# Nanobody variants against a DUF4286 family protein

The target is a DUF4286 family protein from Chloroflexota.

Target sequence: MAVFYGVMVEVDPKEETAWNEWHTRQHIPKVLALPGFVRATKYRLDTANGDWRQYLTTYELVSREALDAYLQGEAVTRLRADHYHHFGHCTRQSRMILTPTVVVDKPIG

Starting nanobody, numbered sequentially along the chain: EVQLVESGGGVVQPGGSLRLSCVASRIIVSLREMAWYRQTPGNQRDWLATIDNFGVKTYADSVKGRFTVSRDNAKNTVYLQMNSLRPEDTALYYCRDMTSSYWGQGTLVTVSS

All structures and changes in binding described here come from prediction, not from measurement.

## 1. S100K

The binder's S100, in CDR3, only grazes the target's R92. With lysine in its place, predicted binding is essentially unchanged. K100 forms a salt bridge with the target's E10, but an exposed charge pair may gain little over the contacts both partners already make with water. The starting design stays.

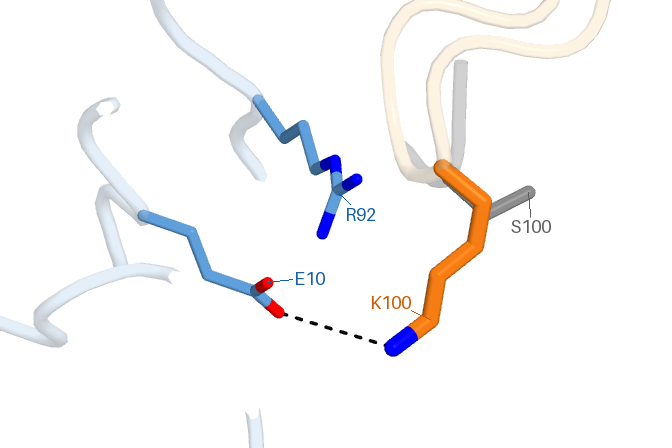
S100K near the target's E10 and R92, with the old side chain gray, the new one orange and target residues blue. Dashes in these pictures mark polar contacts in a single prediction; the text goes by what most predictions agree on, which may be fewer bonds.

## 2. T58H

T58, in the binder's CDR2, rests against the target's helical residues T77, R80, A81 and Y84. Histidine here makes the modelled interface deteriorate sharply, and the replacement is dropped. The binder can no longer be placed reliably on the target. A plausible reason is that the ring is too large for a spot so close to the helix.

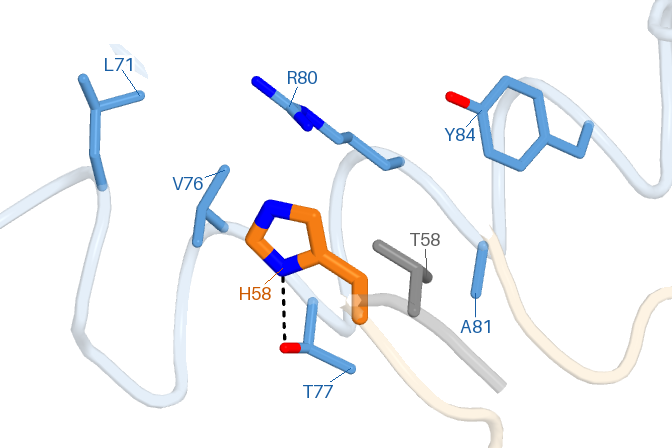
T58H beside the target's T77, R80, A81 and Y84.

## 3. M98Q

The binder's M98, in CDR3, lies against the target's Y84, and its backbone hydrogen-bonds to that of the target's strand residue Q93. Predicted binding is improved by glutamine, making this variant the best design so far.

Q98 keeps those contacts and adds hydrogen bonds to the target's Q93 and to the backbone of G88 and T91. Glutamine has roughly methionine's reach but ends in an amide, which probably satisfies polar groups that methionine cannot. The binder's framework residue Y37 also gains a hydrogen bond to the G88 backbone, although its E33 and T58 stop nestling against Y84.

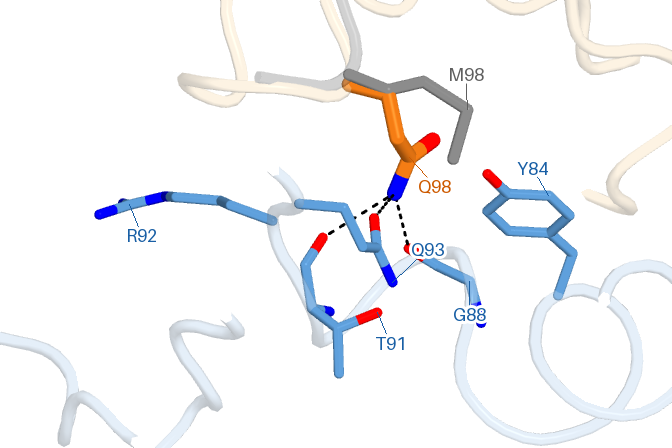
M98Q among the target's Y84, G88, T91, R92 and Q93.

## 4. V56I, T58V and T99G

In the binder's CDR2, V56 leans on the target's L71 and R80, and T58 on T77, R80 and A81. In CDR3, T99 touches the target's Q93 and hydrogen-bonds to its backbone. With all three replaced, the modelled interface improves, and this becomes the best design so far.

V58 keeps threonine's contacts with a similarly shaped, nonpolar side chain, while I56 and G99 only brush the target. The binder's E33 settles back against Y84, its F54 leaves the target's R95 and I97, and its S101 loses a hydrogen bond to R92. The contacts do not clearly explain the gain, and no single replacement can take the credit.

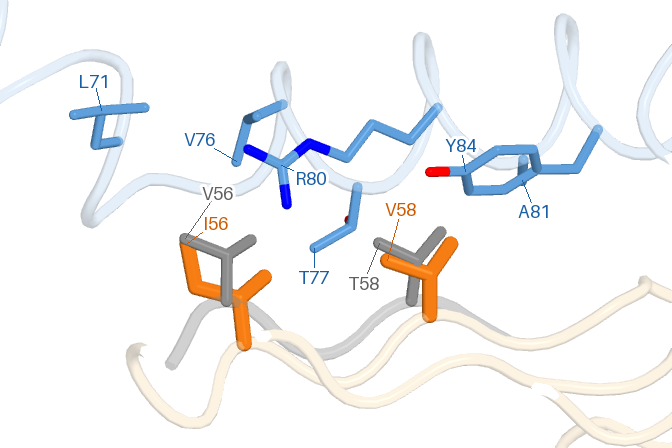
T58V and V56I near the target's L71, T77, R80, A81 and Y84.

## 5. Q98F

The binder's Q98 sits against the target's Y84 and hydrogen-bonds to G88, T91 and Q93. Phenylalanine leaves predicted binding greatly reduced, so glutamine stays. F98 makes only glancing contact with the target's R92 and Q93, and the binder's framework residues Y37 and Q44 lose contacts they had with the G88–H89 loop. The ring cannot replace the amide's hydrogen bonds and probably fits the site poorly.

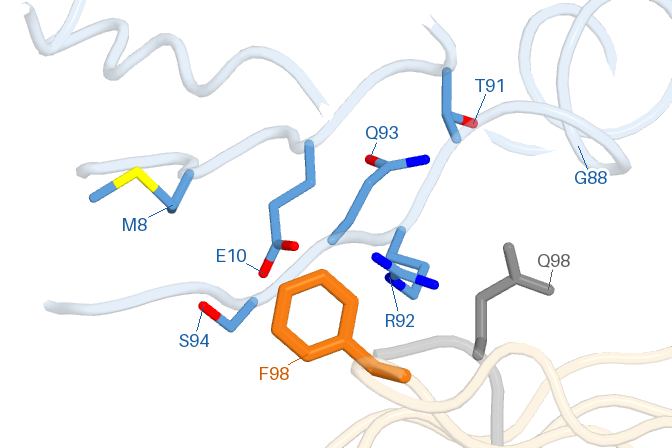
Q98F near the target's G88, T91, R92 and Q93.

## 6. R96Y

R96, in the binder's CDR3, hydrogen-bonds to the backbone of the target's G88 and T91, while lying near the like-charged R92. The modelled interface deteriorates badly with tyrosine, which is not kept. Y96 merely skims those residues, and the binder's Q44 lets go of the target's H89. Losing the backbone hydrogen bonds apparently costs more than any relief from charge repulsion is worth.

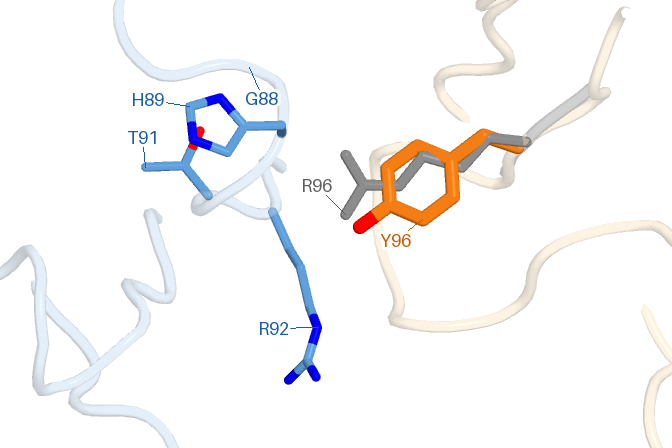
R96Y beside the target's G88, H89, T91 and R92.

## 7. G99P

The binder's G99 has only slight contact with the target's R92 and Q93. When it becomes proline, predicted binding is strongly reduced, and glycine is retained. P99 adds little direct contact, and the neighboring Q98 loses its hydrogen bond to the target's T91 backbone. Proline restricts the main chain and may keep CDR3 from positioning Q98 well.

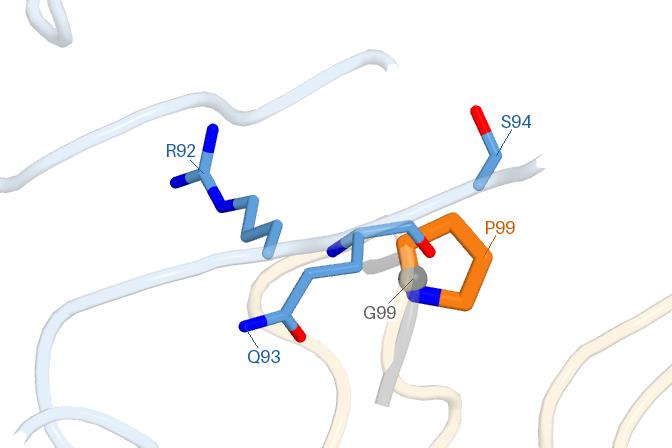
G99P next to the target's R92, Q93 and S94.

## 8. R96K

Lysine keeps the positive charge of the binder's R96, which bonds to the target's backbone at G88 and T91. Predicted binding is markedly reduced, and arginine stays. No dependable binding arrangement emerges for this variant. Charge alone seems insufficient: arginine's longer side chain and flat guanidinium group can bridge backbone carbonyls in a way that lysine's amine may not.

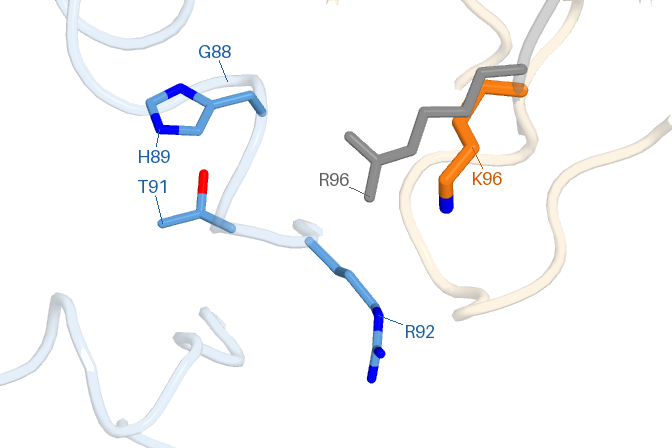
R96K near the target's G88, H89, T91 and R92.

## 9. Q98S

Serine is a small polar replacement for the binder's Q98, which contacts the target's Y84, G88, T91 and Q93. The modelled interface deteriorates severely, so the variant is set aside. S98 only brushes the target's R92 and Q93, and the binder's Y37 and Q44 lose contact with H89. Serine is probably too short to reach glutamine's partners.

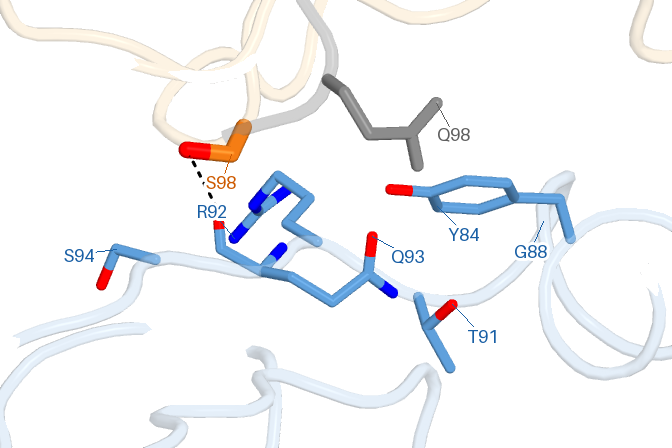
Q98S among the target's Y84, G88, T91 and Q93.

## 10. T50W, Q98F and G99W

Three binder positions become aromatic. T50, in CDR2, rests on the target's Y84; Q98 contacts Y84, G88, T91 and Q93; and G99 grazes R92 and Q93. Predicted binding is heavily reduced, and none of the replacements is kept. The modelled placement of the binder becomes uncertain, possibly from crowding. Q98F is already damaging alone, so this says little about either tryptophan.

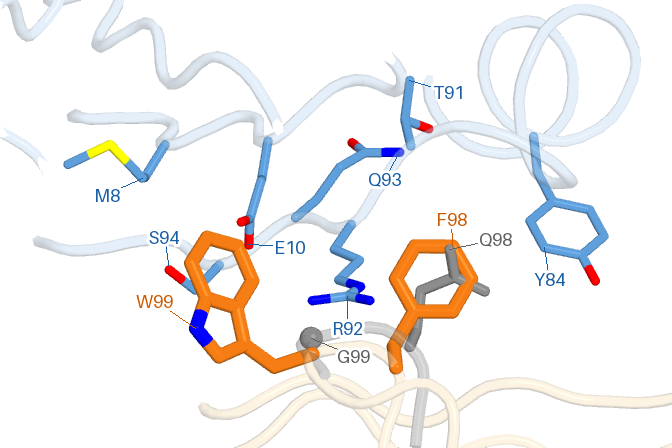
Q98F and G99W near the target's Y84, T91, R92 and Q93.

## 11. R96T

This variant puts a short, neutral threonine where the binder's R96 reaches the target's G88 and T91 backbone. The modelled interface deteriorates substantially, and R96 remains. T96 has no lasting contact with the target, and the binder shifts. Its E33 and W47 pick up contacts with the target's Q93 and H85, respectively, while Y37 and Q44 lose contacts with the G88–H89 loop. Arginine likely helps fix the binder's orientation.

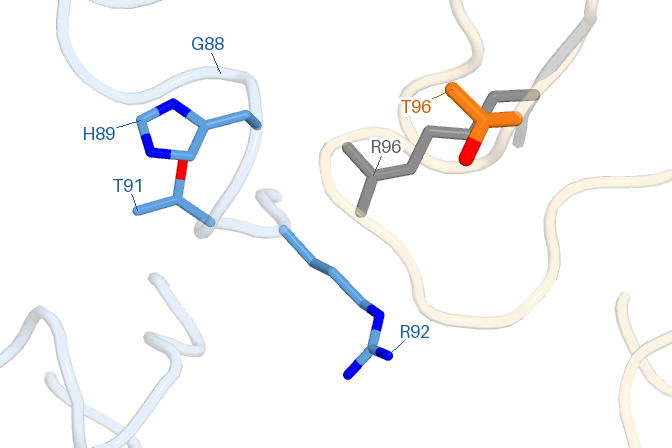
R96T beside the target's G88, H89, T91 and R92.

## 12. T50R, G99R and S101T

The binder's T50 lies against the target's Y84, while in CDR3, G99 lightly touches R92 and Q93, and S101 grazes R92. Together, these replacements leave predicted binding much reduced, and they are discarded. The complex cannot be modelled with confidence. The new arginines add bulk and positive charge near the target's R80 and R92, which could be unfavorable, but the individual effects cannot be separated.

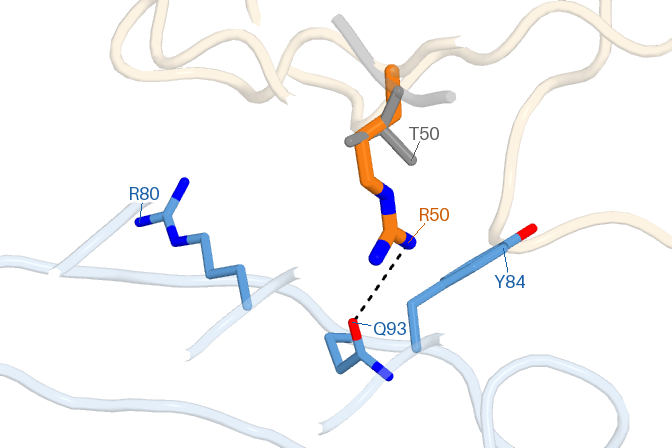
T50R near the target's R80, Y84 and Q93.

## 13. Q98M

The binder's Q98, with its contacts to the target's Y84, G88, T91 and Q93, reverts to the original methionine. In this background the modelled interface deteriorates greatly, so Q98 is kept. M98 still touches Y84 and pairs backbone to backbone with Q93, but the side-chain hydrogen bonds disappear. As in variant 3, the amide appears to supply something that length alone does not.

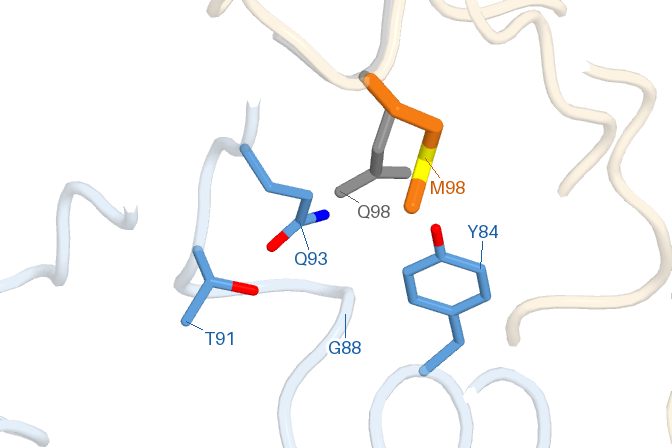
Q98M among the target's Y84, G88, T91 and Q93.

## 14. R96S

Serine replaces the binder's R96, the hydrogen-bond donor to the target's G88 and T91 backbone. Predicted binding is sharply reduced, and the best design so far stands. S96 makes no consistent contact, and the binder moves, loosening Y37 and Q44 from the target's loop and bringing its own R32 near the target's like-charged R92. As with threonine, a short hydroxyl side chain seems unable to span the gap.

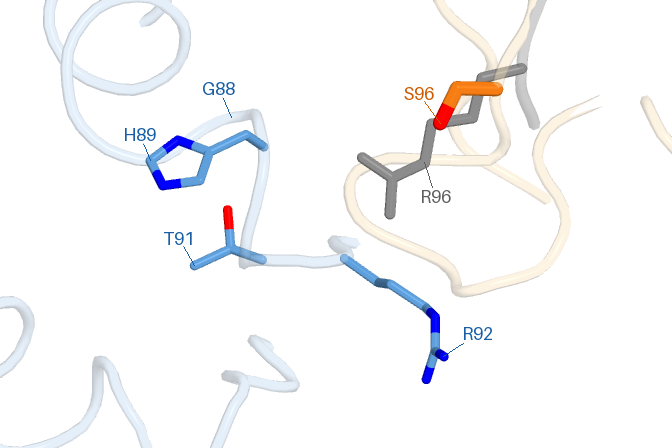
R96S near the target's G88, H89, T91 and R92.

## 15. G99L

Leucine adds a hydrophobic side chain at the binder's G99, which just brushes the target's R92 and Q93. The modelled interface deteriorates markedly, so glycine stays. There is no trustworthy placement from which to read new contacts. Glycine's light contact may reflect a close approach to the target's strand, with no pocket there for leucine to fill.

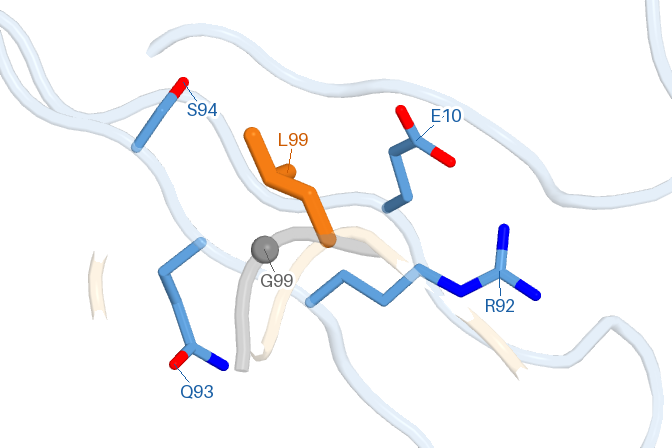
G99L beside the target's E10, R92, Q93 and S94.

## 16. F54S

The binder's F54, in CDR2, starts out against the target's R95, M96 and I97, but has had no consistent contact since variant 4. With serine, predicted binding is improved, giving a new best design so far. S54 makes no lasting contact either, so the contacts do not explain the gain. One possibility is that a small polar residue suits this exposed loop better than an unburied ring.

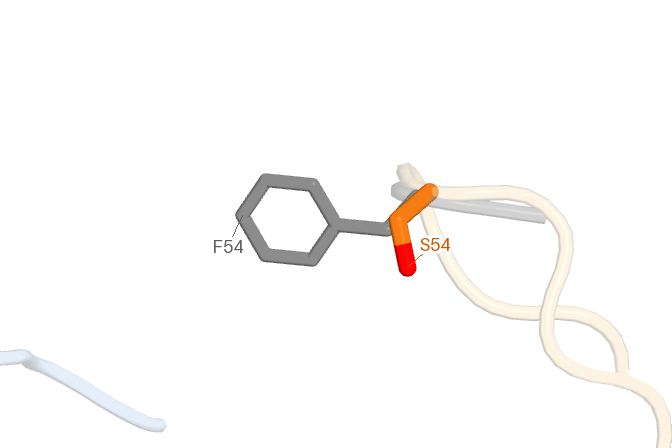
F54S, with no target residue close enough to be drawn.

## 17. Q98N

Asparagine keeps the amide of the binder's Q98 on a side chain one carbon shorter. Q98 rests on the target's Y84 and bonds to G88, T91 and Q93. Predicted binding is greatly reduced, and the replacement is dropped. N98 retains only the backbone pairing with Q93, suggesting that the amide needs glutamine's full length to reach its partners.

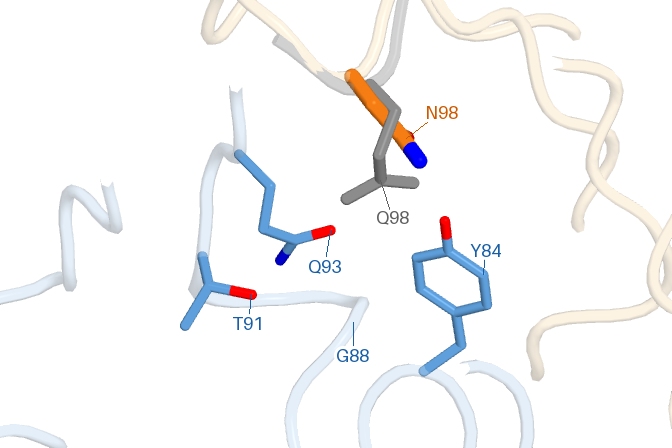
Q98N among the target's Y84, G88, T91 and Q93.

## 18. G99I

Isoleucine places a branched side chain at the binder's G99, in faint contact with the target's R92 and Q93. The modelled interface deteriorates steeply, and glycine is retained. I99 only skims R92, while the binder's Q98 loses its contact with Y84 and its hydrogen bonds to the G88 and T91 backbone. The added bulk probably pushes this neighbor out of position.

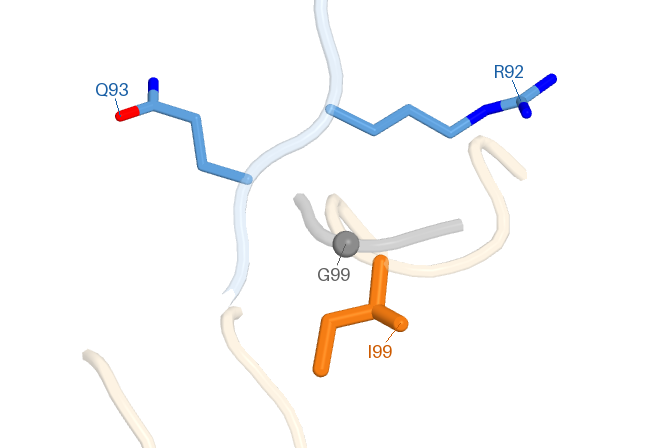
G99I next to the target's R92 and Q93.

## What the predictions favor

The best design overall is variant 16, carrying F54S, V56I, T58V, M98Q and T99G. Its predicted binding is greatly improved over the start, and its interface is modelled with confidence.

Final sequence: EVQLVESGGGVVQPGGSLRLSCVASRIIVSLREMAWYRQTPGNQRDWLATIDNSGIKVYADSVKGRFTVSRDNAKNTVYLQMNSLRPEDTALYYCRDQGSSYWGQGTLVTVSS

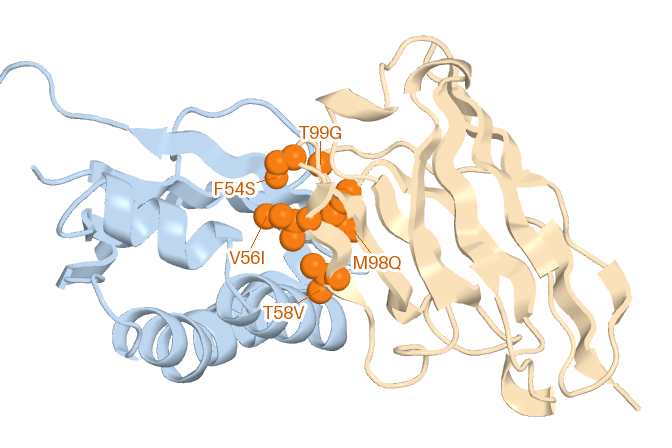
The whole final complex, with the target pale blue, the binder pale orange and side chains that differ from the start as orange spheres.

The predictions favor long, polar side chains that reach the target's backbone at G88 and T91. The binder does this with R96 and Q98, and Q98 also touches Y84 and bonds to Q93. Every substitute tried for either is much poorer, even the closely related lysine and asparagine.

Against the target's helix, the models favor a compact residue at binder position 58, valine or threonine rather than histidine. The binder's W47 and T50 rest on Y84, its E33 hydrogen-bonds to Y84 and pairs with R95, and its D52 pairs with R80. Framework residues Y37 and Q44 hold the target's G88–H89 loop. These contacts appear in the final model, though none of these six binder residues is tested alone.

Glycine is favored at binder position 99, although it arrives with other replacements and is never compared with threonine in isolation. Serine is preferred to phenylalanine at 54, and a salt bridge from position 100 brings no clear predicted gain. The things to avoid are proline or large hydrophobic residues at 99, a bulky ring at 58, and any loss of reach or hydrogen bonding at 96 and 98.